The binder covers a mostly helical surface of its target, a Rap1a immunity protein domain-containing protein from Alphaproteobacteria. Two stretches of the target chain form this surface, mixing nonpolar side chains with histidines, glutamates and arginines.

Target sequence: MRKWERGAVFAAFIAILNLTADSTPASADWLRGHRVMAQCELDASRADWTFCDGYVTGVAESLKLGGAICPPGEMDPKNLAKITLEYMRAHEEILHQVSFALAGRALKQAYPCEPKQH

The starting binder is a nanobody with this sequence: EVQLVESGGGLVQPGGSLRLSCAASGSISSFFLMAWYRQAPGKGRELVAGIFSDGYTFYADSVKGRFTISRDNAKNTLYLQMNSLRPEDTAVYYCAFYRRRGTRYDTIVYWGQGTLVTVSS

This is the structural model for those sequences.
Amino acid sequence: MRKWERGAVFAAFIAILNLTADSTPASADWLRGHRVMAQCELDASRADWTFCDGYVTGVAESLKLGGAICPPGEMDPKNLAKITLEYMRAHEEILHQVSFALAGRALKQAYPCEPKQH
Amino acid sequence: EVQLVESGGGLVQPGGSLRLSCAASGSISSFFLMAWYRQAPGKGRELVAGIFSDGYTFYADSVKGRFTISRDNAKNTLYLQMNSLRPEDTAVYYCAFYRRRGTRYDTIVYWGQGTLVTVSS
Repeated sequence: MRKWERGAVFAAFIAILNLTADSTPASADWLRGHRVMAQCELDASRADWTFCDGYVTGVAESLKLGGAICPPGEMDPKNLAKITLEYMRAHEEILHQVSFALAGRALKQAYPCEPKQH
Repeated sequence: EVQLVESGGGLVQPGGSLRLSCAASGSISSFFLMAWYRQAPGKGRELVAGIFSDGYTFYADSVKGRFTISRDNAKNTLYLQMNSLRPEDTAVYYCAFYRRRGTRYDTIVYWGQGTLVTVSS
């Protein structure tokens, strides 16, 4: 039986933690839209977009690598955060859902990959 | 149009408590987010706490564990219970209510006039 978790270090220690982890003994719930929106609102109010920029940029990079979004050029992390926050403000009825899906919908709406043949 | 009136501010010693109220002139069930902001002298206005229409609450790190946001839909009133007050909590406190305008995805924010909280010996 092990009890643990601190955090630690990075890849090497994280690999060990993955076998014995203990800094957060309770299983974390999925990051939901409420929590991301709340933190983005807090970030915006302080002009300090640290969490919101990092989270949404991570989602955007994952989607871009997978071909799910097609931005026309380099994306500013703050602009990605604002796009996502505005989407969440407009869709409060689904904020209980997983934040990756909500941010993904926001970014797919903003940067579609579809051909323009219709 | 909705009018918001804050009350409950005042002078309190460090470690003390205050309860702020924000009374709305109409039903608060149409707002998807209700929040408290504060503005200290010489500083920008910052978000302190919020509550979504489904009851989910959140707080700025500086007040988490000390402040509690709540609402009473029957009285159309939003509350902020402030405990363990510190001098750095001194500010004018504003309530802000967020509503979606019709079927367009525009957000309208209504603001109160503010209530002063002073934490001082």

Residues are numbered sequentially along each chain, not by an antibody scheme. All structures and changes in binding described here are computed rather than measured.

## Design 1: F32Y

Binder Phe32, in CDR1, rests against target Arg89 and Glu92. What does adding a hydroxyl with F32Y do?

The swap is expected to reduce affinity, so the starting design stays. The variant cannot be placed reliably on the target, leaving no contacts to explain why.

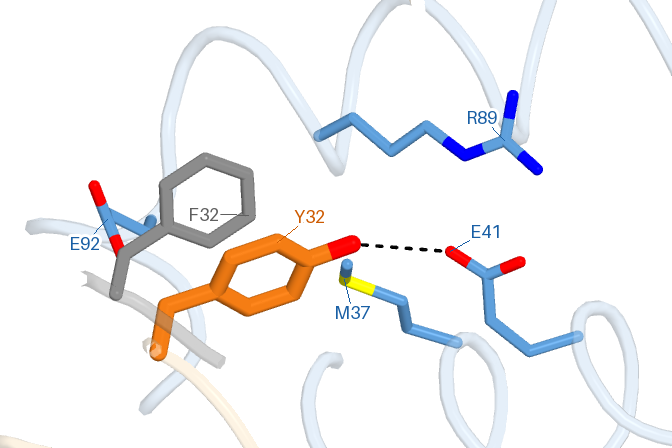
F32Y, with the old side chain in gray, the new one in orange, and target Met37, Glu41, Arg89 and Glu92 in blue. These views use one predicted model apiece and draw its polar contacts as dashes; the text follows the consensus of the predictions, so the two can differ.

## Design 2: F58Y and Y105L

Binder Phe58 in CDR2 lies on target Ala38 and Leu42, and Tyr105 in CDR3 on target Ala90. How do F58Y and Y105L fare together?

They give a poorer predicted binder and are dropped. Its pose is uncertain, and either swap could be responsible.

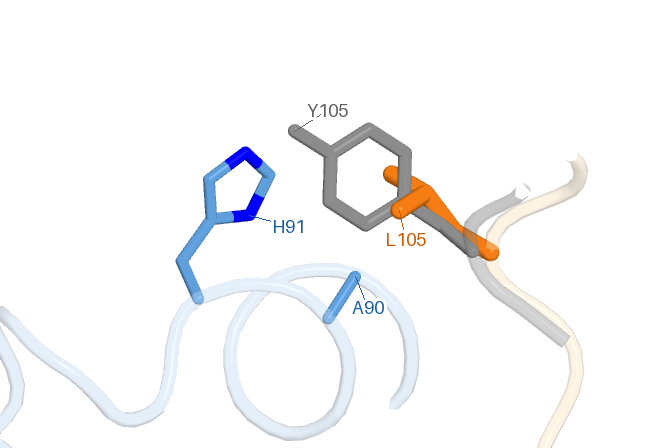
Y105L overlaid on the earlier pose, near target Ala90 and His91.

## Design 3: S53R and Y105Q

Binder Ser53 in CDR2 has no lasting target contact, while Tyr105 meets target Ala90. What follows from S53R and Y105Q?

The pair is expected to enhance affinity, making this the best design so far. The pose shifts, Arg53 forms a salt bridge with target Glu92, and Gln105 grazes target Ala90 and Gln109. The new charge pair may help, though neither swap is tested alone.

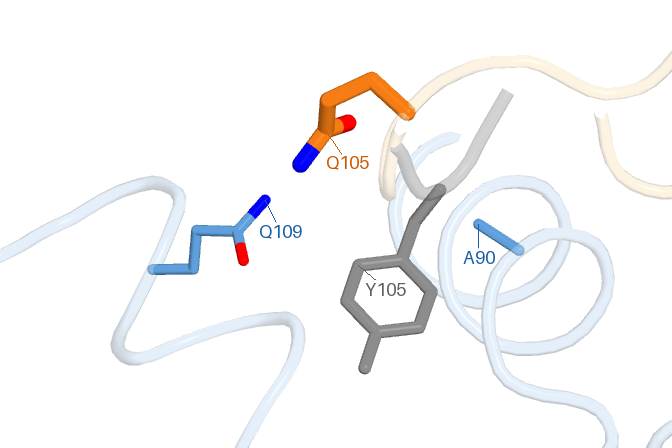
Y105Q near target Ala90 and Gln109, with the old binder overlaid on the new pose.

## Design 4: F32H and Y56R

Binder Phe32 leans on target Arg89 and Glu92, and Tyr56 in CDR2 on target His34 and Arg35. What happens with the more polar F32H and Y56R?

Predicted affinity falls steeply, and neither swap is kept. No dependable pose emerges to show what each contributes.

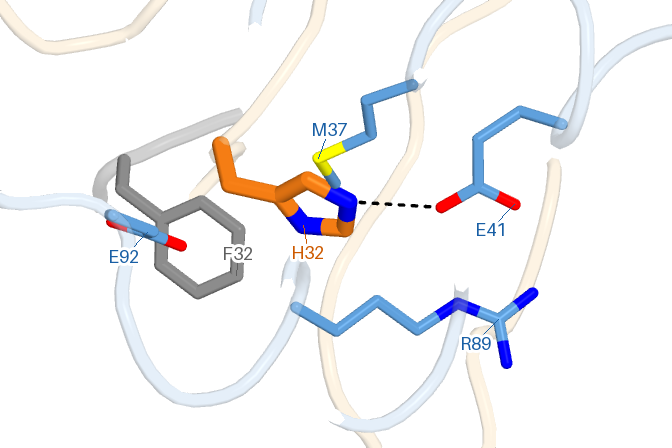
F32H beside target Met37, Glu41, Arg89 and Glu92.

## Design 5: Y56E and F58M

Binder Tyr56 covers target His34 and Arg35, while binder Phe58 covers target Ala38 and Leu42. What if Y56E and F58M replace both rings with flexible chains?

This is a far poorer predicted binder than the best design so far. Its placement is unresolved, so lost ring packing is only a possible cause.

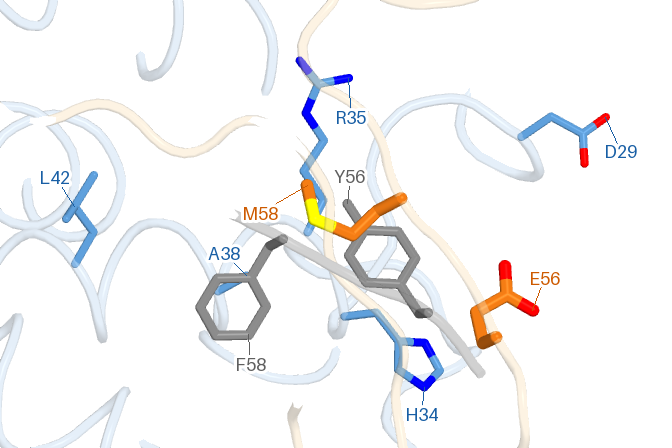
Y56E and F58M with target Asp29, His34, Arg35, Ala38 and Leu42.

## Design 6: Y56R

What does Y56R do alone, replacing the binder tyrosine that sits against target His34 and Arg35?

It is expected to reduce affinity greatly and is discarded. There is no trustworthy pose, but a positive charge near target Arg35 may be unfavorable. This swap could be enough to account for design 4.

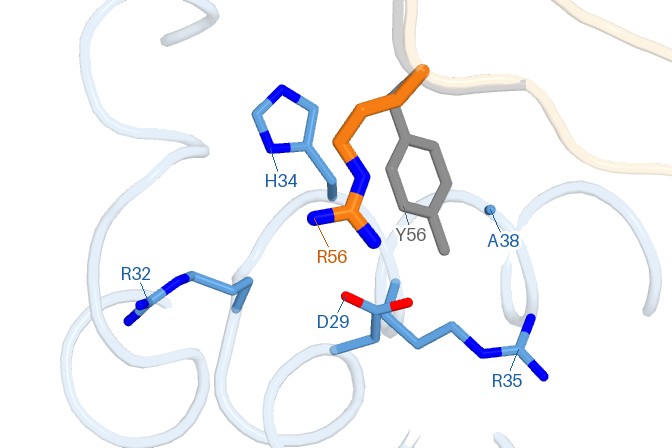
Y56R overlaid on the earlier pose, among target Asp29, Arg32, His34, Arg35 and Ala38.

## Design 7: Y56D and R100Y

Binder Tyr56 contacts target His34 and Arg35. Arg100 in CDR3 hydrogen-bonds to the backbone of target Ala90 and forms a salt bridge with target Glu93. How do Y56D and R100Y compare?

The result is a poorer predicted binder, so both are set aside. In a shifted pose, Asp56 touches and hydrogen-bonds to target His34, and Tyr100 lies against target Arg89 and Glu92, hydrogen-bonding to the former's backbone and to the latter. Binder Arg104 gains a salt bridge to target Glu92, and binder Thr107 a hydrogen bond to target Glu41. These additions apparently fail to repay what is lost.

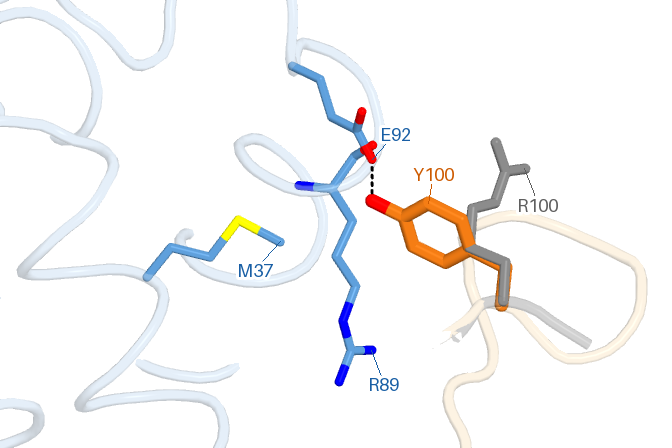
R100Y near target Met37, Arg89 and Glu92, with the old binder overlaid on the new pose.

## Design 8: L33A and F58Y

Binder Leu33 in CDR1 only brushes target Met37 and Glu41, while binder Phe58 sits on target Ala38 and Leu42. What comes of L33A with F58Y?

The pair is expected to reduce affinity sharply and is not kept. The pose is undetermined. Both designs containing F58Y lose ground, hinting that a hydroxyl suits this nonpolar patch poorly, but neither isolates it.

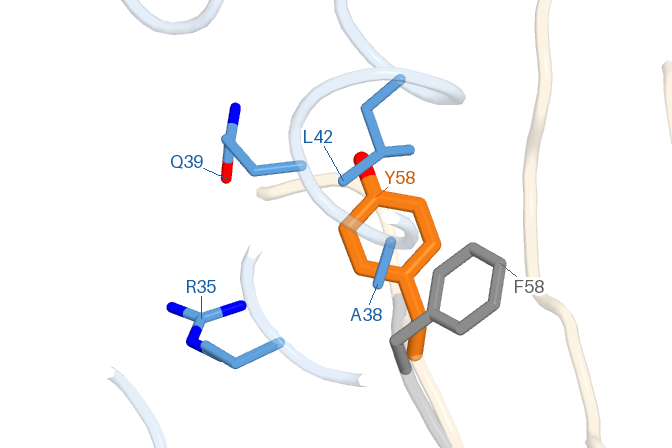
F58Y overlaid on the earlier pose, beside target Arg35, Ala38, Gln39 and Leu42.

## Design 9: L33V and Y59F

Binder Leu33 lightly contacts target Met37 and Glu41, and Tyr59 in CDR2 just reaches target Leu42. What do the conservative swaps L33V and Y59F do?

They make a much poorer predicted binder, with no reliable pose, and are dropped. The light original contacts do not explain so large a loss, although designs 8 and 9 both shorten Leu33.

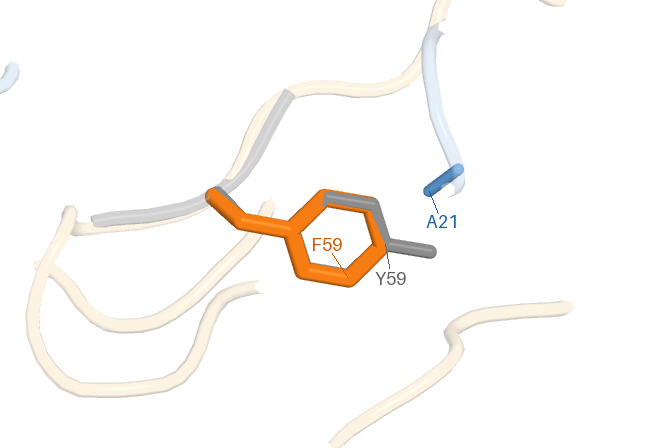
Y59F overlaid on the earlier pose, with target Ala21.

## Design 10: Y98R

Binder Tyr98 in CDR3 skims target Glu41. What is the effect of introducing a positive charge with Y98R?

This is a better predicted binder, and Y98R joins S53R and Y105Q in the best design so far. The pose shifts, and Arg98 lies against target Arg89 despite their like charges. That packing, perhaps helped by attraction to nearby target Glu41, may outweigh the repulsion.

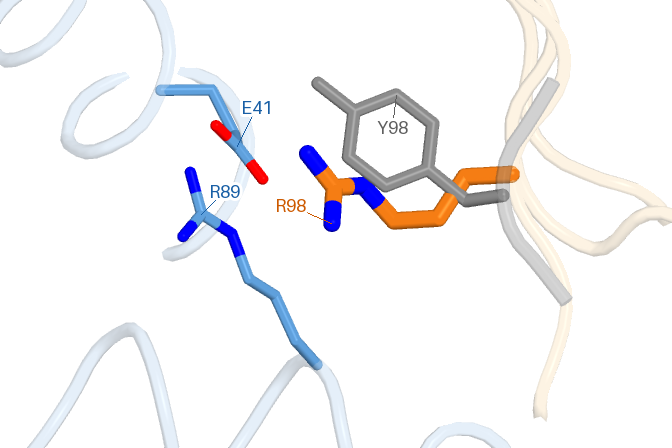
Y98R with target Glu41 and Arg89.

## Design 11: F52T and D54A

In CDR2, binder Phe52 nestles against target His34, Met37 and Leu95, and binder Asp54 touches and hydrogen-bonds to the same histidine. How do F52T and D54A fare?

They are expected to reduce affinity and are left behind. Thr52 scarcely reaches target His34 and Met37, and Ala54 only grazes His34. Lost packing, the missing hydrogen bond or both probably account for the drop.

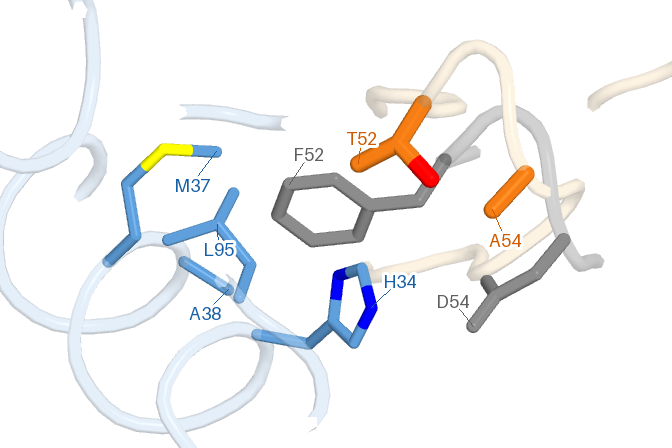
F52T and D54A facing target His34, Met37, Ala38 and Leu95.

## Design 12: F52Y and Y59L

Binder Phe52 meets target His34, Met37 and Leu95, while binder Tyr59 brushes target Leu42. What changes with F52Y and Y59L?

A poorer predicted binder results, and the best design so far stands. Tyr52 keeps target His34 and Met37 and hydrogen-bonds to the backbone of target Ala38, but loses Leu95. Leu59 still brushes target Leu42, while binder Thr107 comes off target Arg89. The lost packing may cost more than the hydrogen bond returns.

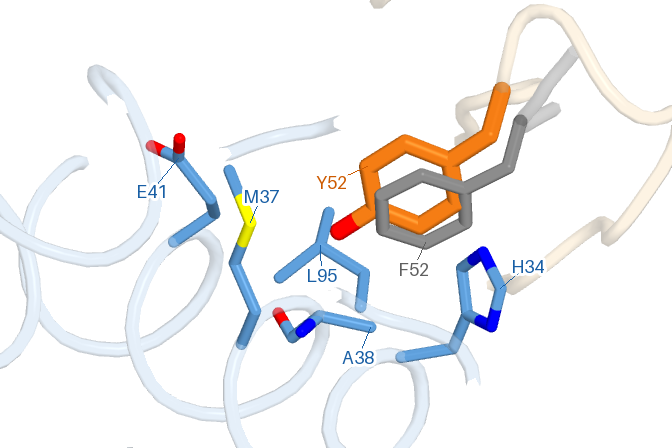
F52Y among target His34, Met37, Ala38, Glu41 and Leu95.

## Design 13: R104S

Binder Arg104 in CDR3 has no persistent contact with the target. What does removing its charge with R104S do?

Predicted affinity is about the same, and the swap is not adopted. Ser104 also makes no steady contact, which probably explains the indifference.

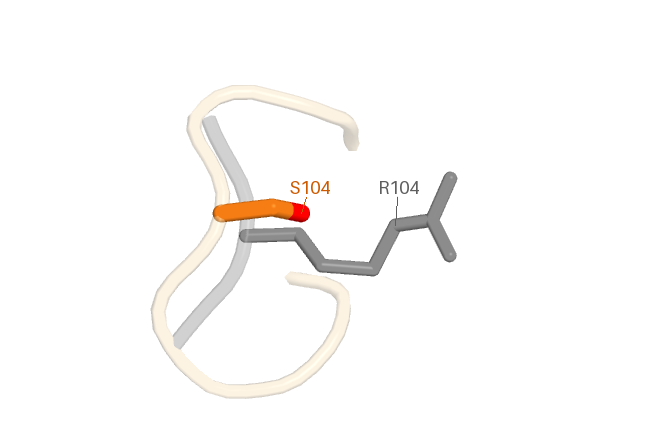
R104S, with no target residue close enough to draw.

## Design 14: R53K and Y56T

Binder Arg53 forms a salt bridge with target Glu92, and binder Tyr56 now rests on target His34. What follows from R53K and Y56T?

This is a comparable predicted binder, so the best design so far is unchanged. Neither new side chain holds a target contact, and binder Asp54 loses its hydrogen bond to target His34. The contacts do not explain the tie, though it suggests these interactions are dispensable here.

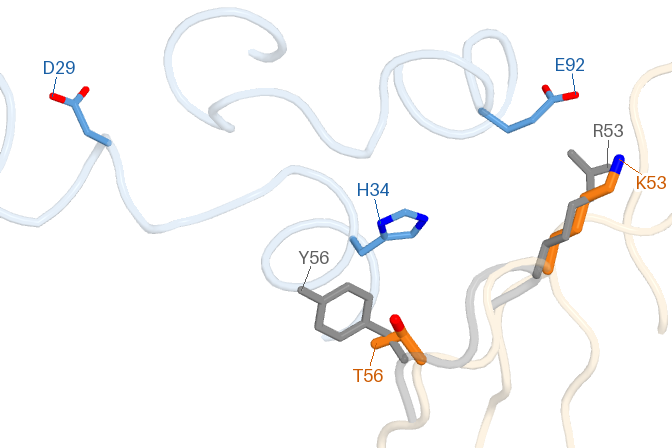
R53K and Y56T with target Asp29, His34 and Glu92.

## Design 15: F31R and Y56I

Binder Phe31 in CDR1 makes no stable target contact, while binder Tyr56 lies on target His34. How does a design with F31R and Y56I compare?

It is a far better predicted binder, and both swaps are carried forward. Ile56 still meets target His34, and Arg31 finds no steady partner. Elsewhere, binder Leu33 and Arg53 gain backbone hydrogen bonds to target Glu92, although the Arg53 salt bridge goes. Binder Phe32 moves from target Arg89 to Ala90, and binder Thr107 also leaves Arg89. The gain may come from this resettling, which cannot be assigned to either swap alone.

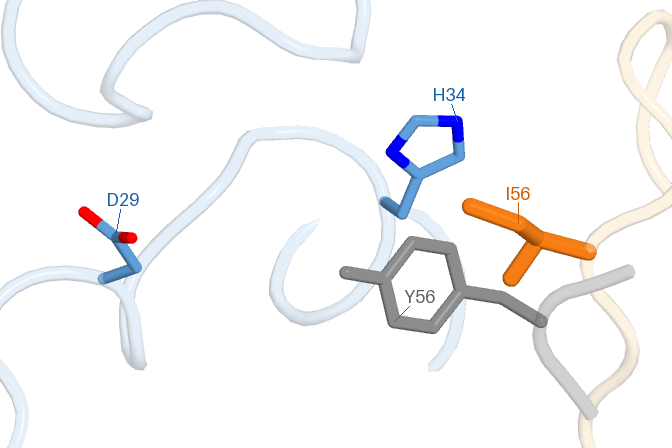
Y56I beside target Asp29 and His34.

## Design 16: D54L and I56S

Binder Asp54 and Ile56 both touch target His34, and the aspartate also hydrogen-bonds to it. What if D54L and I56S reverse which position is polar?

The swaps are expected to reduce affinity severely and are dropped. No convincing pose is found, but disrupting two partners of the histidine at once is a plausible cause.

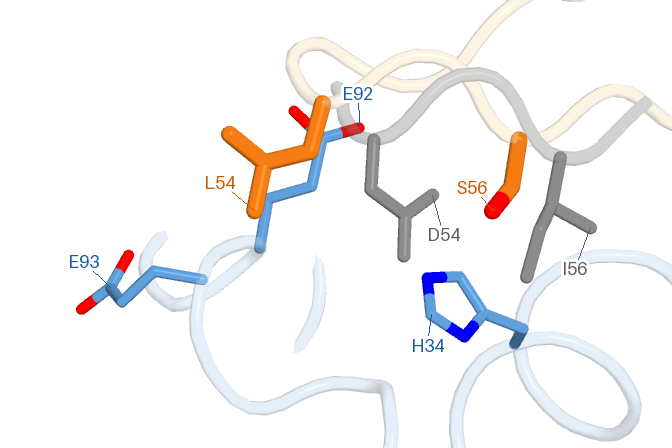
D54L and I56S with target His34, Glu92 and Glu93.

## Design 17: F58M

Binder Phe58 lies across target Ala38 and Leu42. What does F58M do by itself?

It yields a poorer predicted binder, so phenylalanine stays. Met58 reaches the same target residues, suggesting that a broad, rigid ring fits them better than a flexible chain.

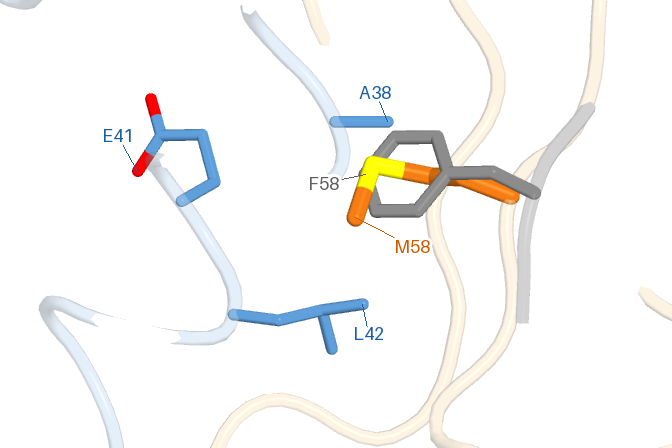
F58M near target Ala38, Glu41 and Leu42.

## Design 18: R98F

Binder Arg98 now forms a salt bridge with target Glu41 while lying against the like-charged target Arg89. What happens when R98F removes the charge?

The swap is expected to reduce affinity greatly and is not kept. The binder adopts a different pose, with Phe98 against target Glu41. Losing the salt bridge probably outweighs any relief from repulsion, consistent with arginine also outperforming tyrosine here.

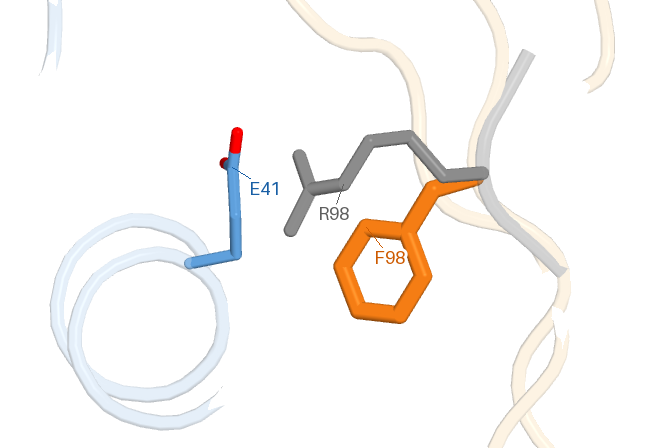
R98F beside target Glu41, with the old binder overlaid on the new pose.

## The overall best design

Design 15 is the best overall and a far better predicted binder than the start. It carries F31R, S53R, Y56I, Y98R and Y105Q, and its interface is modelled with confidence.

Final sequence: EVQLVESGGGLVQPGGSLRLSCAASGSISSRFLMAWYRQAPGKGRELVAGIFRDGITFYADSVKGRFTISRDNAKNTLYLQMNSLRPEDTAVYYCAFRRRRGTRQDTIVYWGQGTLVTVSS

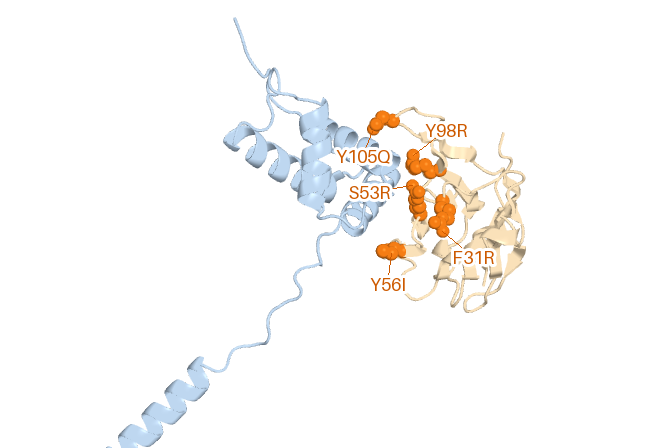
The whole final complex, with the target in pale blue, the binder in pale orange and side chains that differ from the start as orange spheres.

## What this target wants

Along the target helix from His34 to Leu42, the predictions favor nonpolar packing. Binder Phe52 covers target His34, Met37, Ala38 and nearby Leu95, and binder Phe58 covers target Ala38 and Leu42. Binder Leu33 and framework Leu47 both rest on target Glu41, though Leu47 is never varied. Target His34 is well served by a hydrogen-bonding Asp54 and a nonpolar Ile56 on the binder.

At the target's glutamates, the predictions favor positive charges and backbone hydrogen bonds. Binder Arg98, the only gain traced to a single swap, pairs with target Glu41, and binder Arg100 pairs with target Glu93. Target Glu92 takes backbone hydrogen bonds from binder Leu33 and Arg53, along with packing from binder Phe32. The binder's polar Gln105 adds a hydrogen bond to target His91.

On the binder, single swaps argue against tyrosine at 32, arginine at 56, methionine at 58 and an aromatic ring in place of Arg98. Paired swaps argue less firmly against shortening Leu33, shrinking Phe52, replacing Asp54 with a nonpolar residue, or adding hydroxyls to Phe52 and Phe58.